Mutating a minibinder against a DUF1330 protein

The starting design is an 83-residue minibinder that rests two helices and their connecting loop against a helical face of its target, a DUF1330 domain-containing protein from unclassified Georgenia.

Starting design: MSEEMEKKRKYLKRILREVMEEAAEKGVDFKKEFREVVALRAALSKGGFSEKKFEKLVEKVEKVREKILEKIKKAEEGEENGQ

Target: MTTYVIARIREIMDPDRFDEYRTGMPAALAQYGGRYLVRGALEDVAEGGEPERIAVIEFPSREAADTFWNSEEYTALRNLREGATIVQIGIVDGVMPQP

A model of the two together, with the target as the first chain:
């Protein structure tokens, strides 16, 4: 079942460390079958809240997402981001398509 | 840091990014090298190193890059057999 990682980046306190994190993420994701579907500023706020940066990552399975999340590659990247941003990151399974 | 060292620092960061991106684009497994690439880019970003420390960083960058390039070359050879 397709799995999504959704990140909301609320604040960037250290842009250089965040930039290093962003630079490495696509390469790390590729090694686990992950890819960005959405990456950037939320340009239009149709309702509620304030603009923020959003990332949506797609994995082919929950197991792939879990493996990536616990990987040495992501651990190295997480250490760059830790303390450099205020962020909420969640992992959620996709829904089955309906005919 | 000298102007020459600063130019090379930026160059080293760039070639590390490029080789990492190429390997990923081509589906090459470089998991073993990935942490070192991240660590080297982070070290290069900090700056403030002596010439001796910088020379060691250059050497490490060249070694890890060569490992990844070799993996890319092997992957391309497998794909190009049908040319």
């Amino acid at each position: 079942m397709t799995t999504y990682v959704i990140a909301r980046i609320r604040e960037i306190m250290d842009p250089d460390r965040f930039d290093e994190y962003r630079t490495g993420m696509p390469a790390a994701l590729a090694q686990y079958g992950g890819r960005y579907l959405v990456r950037g500023a939320l340009e239009d706020v149709a309702e509620g809240g304030e603009p923020e940066r959003i990332a949506v990552i797609e994995f082919p399975s929950r197991e792939a997402a879990d493996t990536f999340w616990n990987s040495e590659e992501y651990t190295a990247l997480r250490n760059l981001r830790e303390g450099a941003t205020i962020v909420q990151i969640g992992i959620v399974d996709g829904v089955m398509p309906q005919p | 840091m000298s102007e020459e060292m600063e130019k090379k620092r930026k160059y080293l960061k760039r070639i590390l990014r490029e080789v990492m991106e190429e390997a990923a684009e081509k589906g090459v497994d470089f998991k073993k090298e990935f942490r070192e690439v991240v660590a080297l880019r982070a070290a290069l970003s900090k700056g403030g190193f002596s010439e001796k420390k910088f020379e060691k960083l250059v050497e490490k960058v060249e070694k890890v890059r060569e490992k990844i390039l070799e993996k890319i070359k092997k992957a391309e050879e497998g794909e190009e057999n049908g040319q």

Binder K13 and R41 form salt bridges with target E20, and binder S45 hydrogen bonds to it. Along helix 1, binder R17, M20 and A24 cover target T23, G24 and A27, while F30 in the loop lies against target Q31. On helix 2, binder K31 meets target Q31, Y32 and E73, F34 sits among target G24, A28, E73 and L77, and V38 touches target L80. All structures and binding effects here are computed rather than measured, and may be mistaken.

Mutations always refer to the binder. Each design is built on and compared with the current lead, initially the starting design.

1. What does R41E in helix 2 do? Result: The design is predicted to bind far worse. R41 pairs with target E20, and with glutamate there the binder has no reliable placement. The likely cause is that repulsion between two acids replaces a salt bridge.

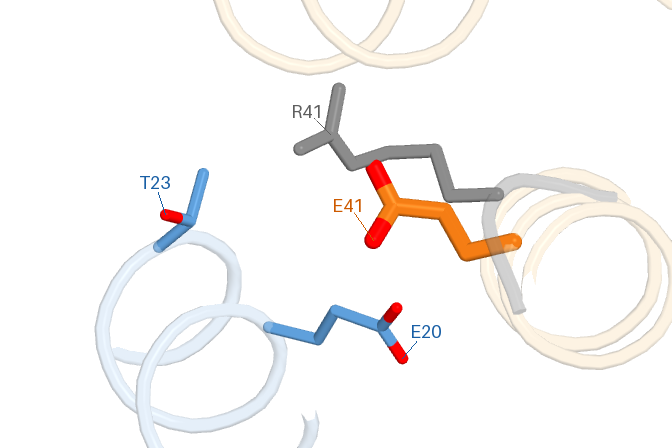
R41E beside target E20 and T23, with the old side chain gray, the new one orange and target residues blue. In every panel, a dashed line is a polar contact in that particular model; some don't hold up in repeat predictions, and the text doesn't count them.

2. How does A24I+F34Q fare? Result: Predicted binding is much worse. Binder A24 touches target A27 and F34 covers a largely nonpolar patch, but the variant's position is uncertain. Isoleucine may crowd a close contact, or polar glutamine may suit the patch poorly.

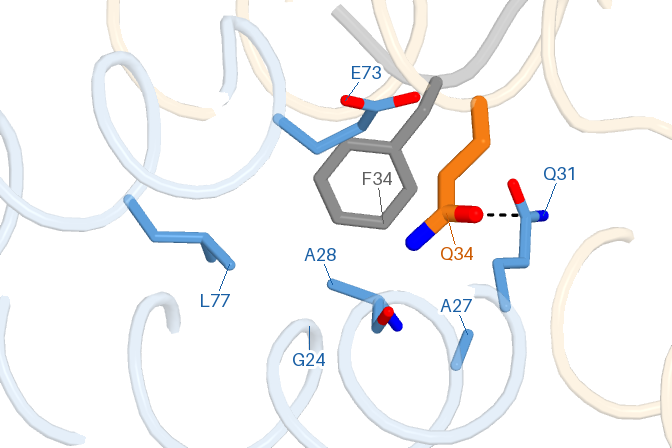
F34Q among target G24, A27, A28, Q31, E73 and L77.

3. What follows from R17K+R35I+S45K? Result: This design is predicted to bind better and becomes the current lead. Binder K17 keeps the contact with target T23. In helix 2, R35 only grazes target E72 and A76, whereas I35 settles against E72. K45 trades a hydrogen bond to target E20 for contacts with target D16 and the like-charged target R17, and binder K31 loses touch with target Y32. Closer packing at position 35 could explain the gain, though this design alone cannot show it.

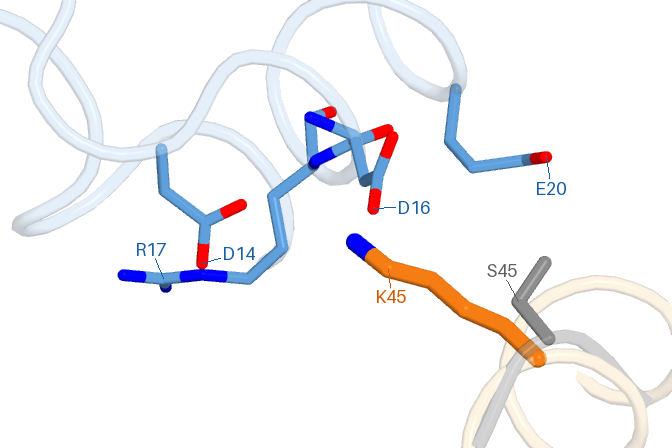
S45K near target D14, D16, R17 and E20.

4. How does K31P+F34Y compare with the new lead? Result: It is predicted to bind far worse. In the lead, both binder residues touch target E73, and F34 also covers the nonpolar patch. No dependable complex emerges for the variant. Proline may disturb the backbone early in helix 2, or tyrosine may bury a hydroxyl without a partner.

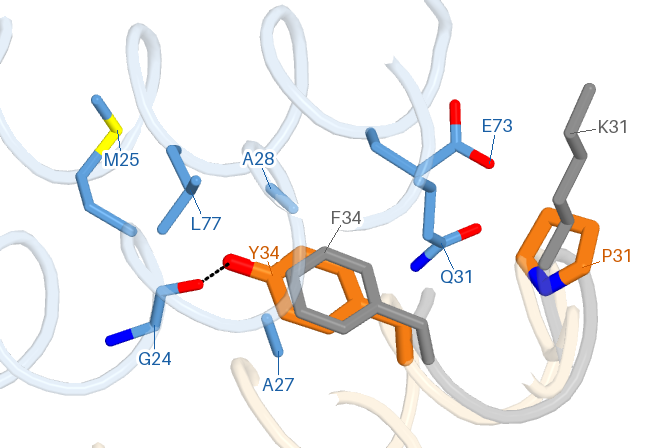
K31P+F34Y with target G24, A27, A28, Q31, E73 and L77.

5. What about F30M+K31F, where the loop joins helix 2? Result: Much worse binding is predicted. The lead sets F30 against target Q31 and K31 against target E73, while the variant cannot be placed with confidence. Losing the ring at 30 or the positive charge at 31 could be responsible.

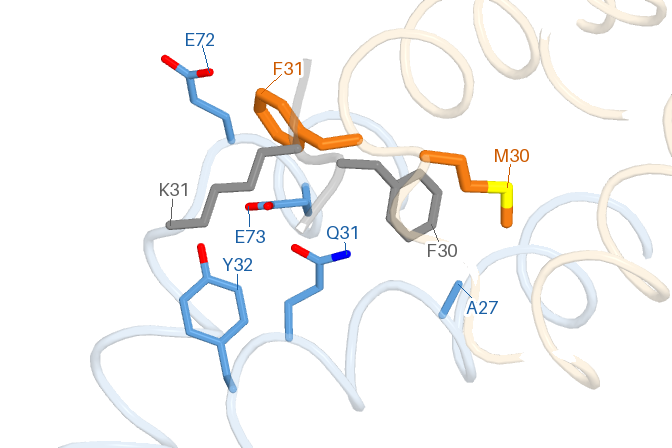
F30M+K31F with target A27, Q31, Y32, E72 and E73.

6. What is the effect of F34L? Result: Predicted binding is about the same, so the lead stays. Leucine keeps target A27, A28 and E73 but no longer reaches G24 or L77. Meanwhile, target Q31 gains backbone hydrogen bonds with binder V28 and F30, plus contact with K31. These additions may offset the smaller hydrophobic footprint.

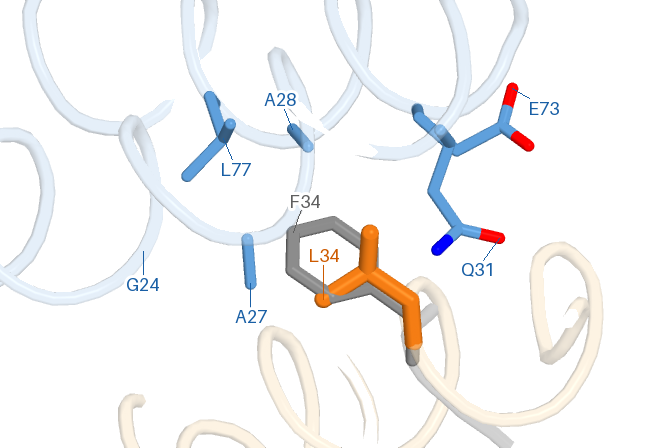
F34L among target G24, A27, A28, Q31, E73 and L77.

7. How does V38I in helix 2 fare? Result: It is predicted to bind about equally well and is not kept. Both side chains lie against target A76, L77 and L80, so the extra carbon seems to fit without finding a new partner.

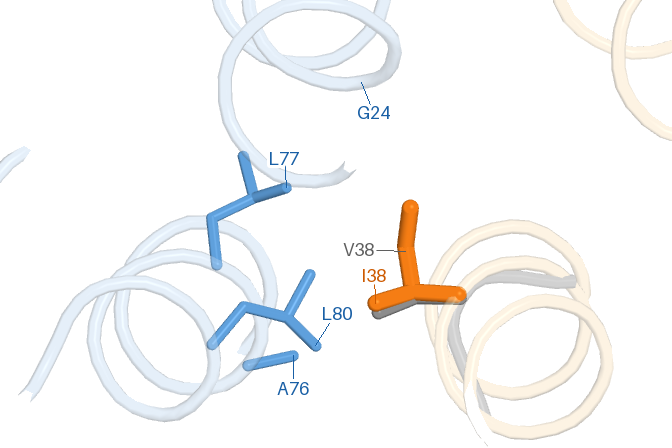
V38I near target G24, A76, L77 and L80.

8. What happens with I35R? Result: The design is predicted to bind far worse. Packing against target E72 gives way to glancing contact with E72 and A76, although binder K31 regains target Y32. This reversal isolates position 35 and supports isoleucine as a source of the gain in design 3. Even beside a glutamate, compact packing seems more useful here than a long, flexible, positive side chain.

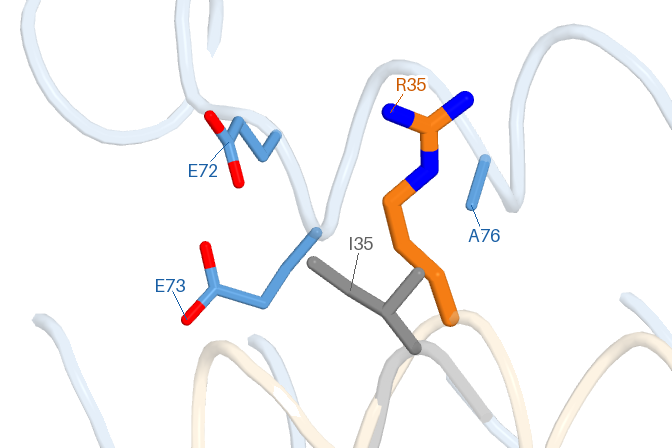
I35R beside target E72, E73 and A76.

9. What does F30Y+R41Q do? Result: Binding is predicted to be much worse. Binder F30 normally leans on target Q31 and R41 pairs with target E20, but the variant has no trustworthy bound arrangement. Neutral glutamine cannot form that salt bridge, a plausible cost, though the new hydroxyl in the loop may also matter.

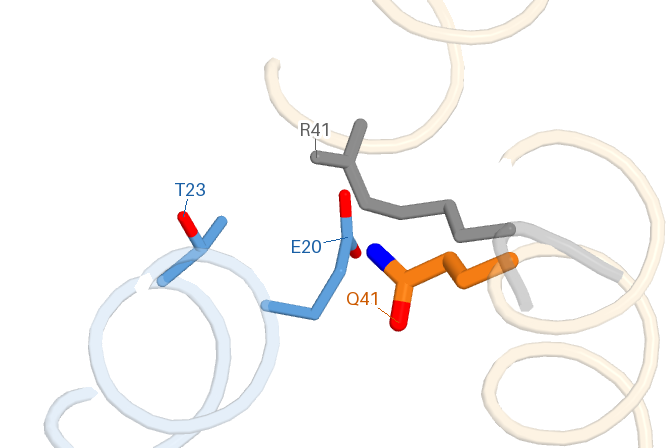
R41Q overlaid on the earlier design's pose, with target E20 and T23.

10. How does F30P+K31R compare? Result: It is predicted to bind far worse. The lead's contacts with target Q31 and E73 cannot be traced in the variant, whose placement is unclear. Arginine preserves the charge, so suspicion falls on proline, which removes the aromatic ring and restricts the loop, but neither is tested alone.

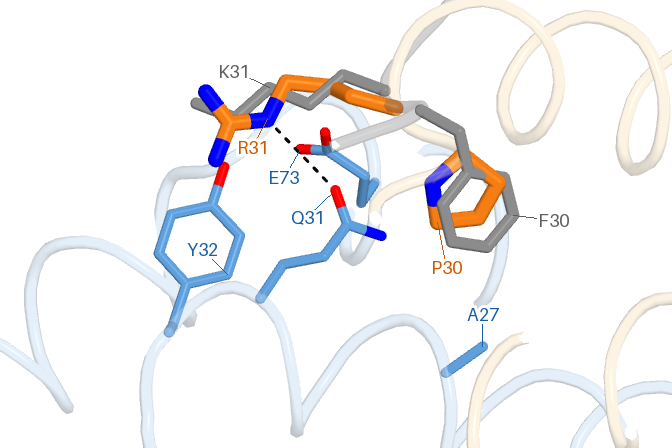
F30P+K31R with target A27, Q31, Y32 and E73.

11. What follows from K31H+F34L? Result: Better binding is predicted, and both mutations enter the current lead. Where K31 touches only target E73, H31 nestles against target Q31, Y32 and E73, hydrogen bonds to the last two and makes a backbone hydrogen bond with Q31. The L34 contacts and the loop's backbone bonds match design 6. Since F34L alone changes little, histidine probably supplies the gain, at least alongside leucine. Its ring can both pack and form hydrogen bonds.

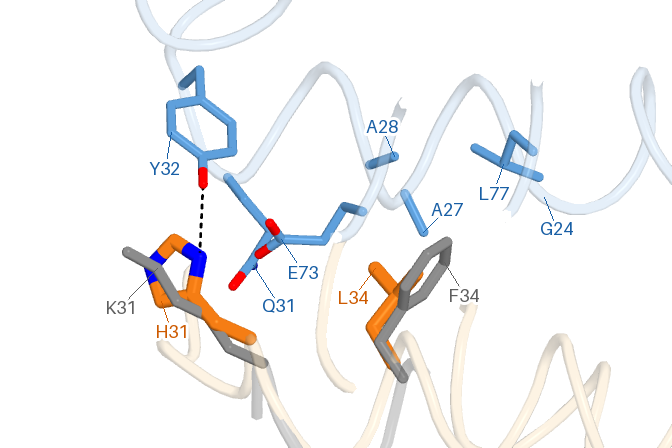
K31H+F34L with target G24, A27, A28, Q31, Y32, E73 and L77.

12. What is the effect of K13E+F30W? Result: The design is predicted to bind much worse. In the lead, K13 on helix 1 pairs with target E20 and F30 holds target Q31. The variant finds no convincing position. Glutamate may repel E20, and tryptophan may be too bulky for the loop.

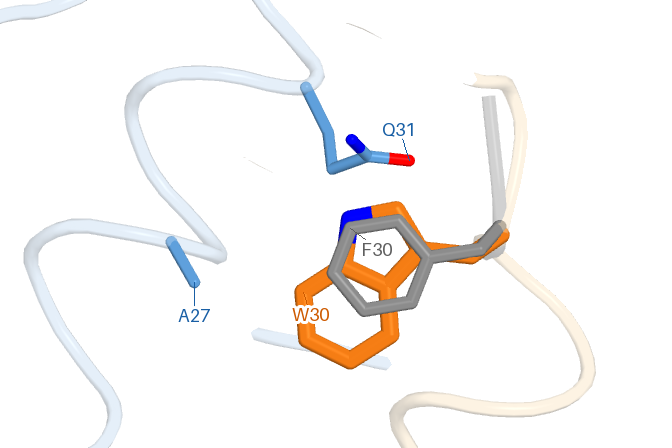
F30W overlaid on the earlier design's pose, with target A27 and Q31.

13. How does H31N fare? Result: Predicted binding is far worse. Histidine engages target Q31, Y32 and E73, and replacing it is enough to leave the complex uncertain. Asparagine can also form hydrogen bonds, so the ring's reach and packing surface probably matter.

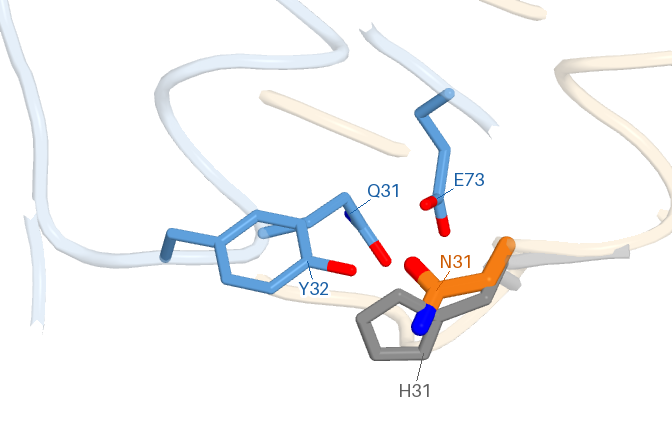
H31N beside target Q31, Y32 and E73.

14. What happens with V28W+F30Y+R41K? Result: This combination is predicted to bind far worse. It alters both loop residues bonded to target Q31 and the arginine paired with target E20, and no reliable fit remains. Larger rings may distort the loop, or lysine may fail to reproduce arginine's geometry.

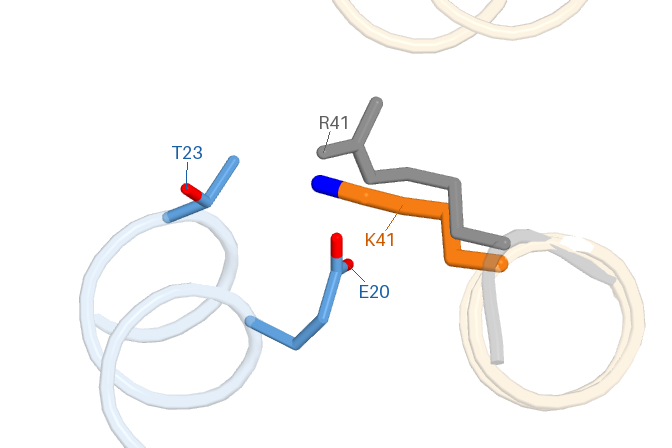
R41K overlaid on the earlier design's pose, with target E20 and T23.

15. What does I35R+R41Y do? Result: Much worse binding is predicted. The lead's I35 rests on target E72 and E73 and its R41 pairs with target E20, whereas the variant's placement is doubtful. I35R is already costly in design 8, and losing the salt bridge may add to that.

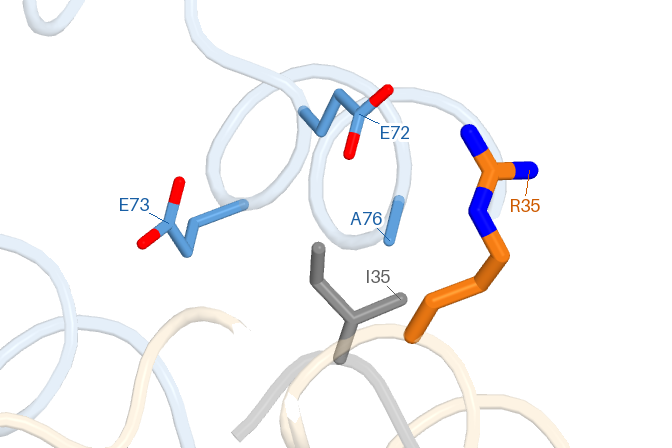
I35R overlaid on the earlier design's pose, with target E72, E73 and A76.

16. How does K45S in helix 2 compare? Result: It is predicted to bind better and becomes the current lead. In the preceding lead, K45 touches target D16 and E20, hydrogen bonds to the D16 backbone and forms a salt bridge with E20. Serine makes just a hydrogen bond to E20, so the contacts alone do not explain the gain. A short side chain may cost less to hold in place.

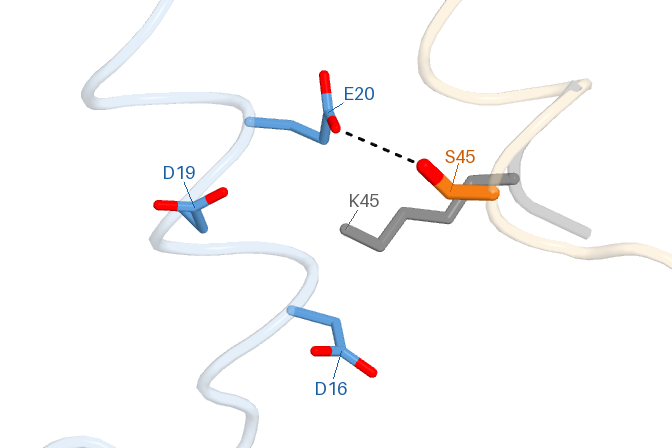
K45S near target D16, D19 and E20.

The best overall is design 16, which carries R17K+K31H+F34L+R35I. It is predicted to bind far better than the starting design, and its interface is modelled with confidence.

Final design: MSEEMEKKRKYLKRILKEVMEEAAEKGVDFHKELIEVVALRAALSKGGFSEKKFEKLVEKVEKVREKILEKIKKAEEGEENGQ

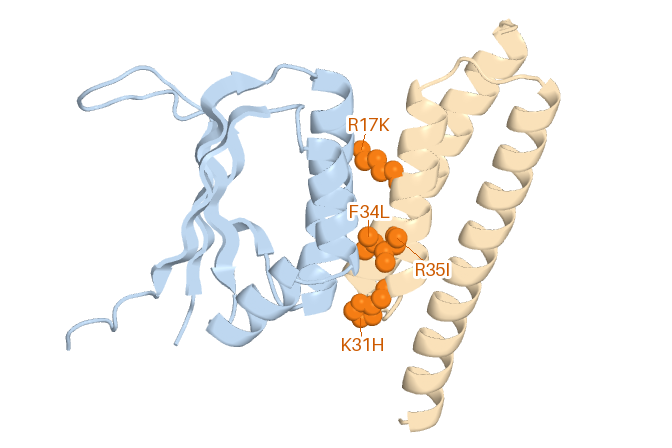
The final complex, with the target pale blue, the binder pale orange and side chains that differ from the start as orange spheres.

The predictions favor a binder that surrounds target E20 with positive side chains at 13 and 41 and a small hydrogen-bonding serine at 45. At the other end, they favor histidine at 31 against target Q31, Y32 and E73, beside a loop in which V28 and F30 make backbone bonds to target Q31.

They also favor hydrophobic packing along helix 2: leucine at 34, where phenylalanine does about as well alongside K31, isoleucine at 35 against target E72, and valine or isoleucine at 38 against target L77 and L80. Binder K17, M20 and A24 cover target T23, G24 and A27, though their individual value is untested.

The clearest things to avoid are glutamate at 41, arginine at 35 and asparagine at 31, each predicted to weaken binding greatly on its own. Other replacements of R41, replacements of F30, an acid at 13 and polar groups at 34 also look risky, but they appear only in combinations.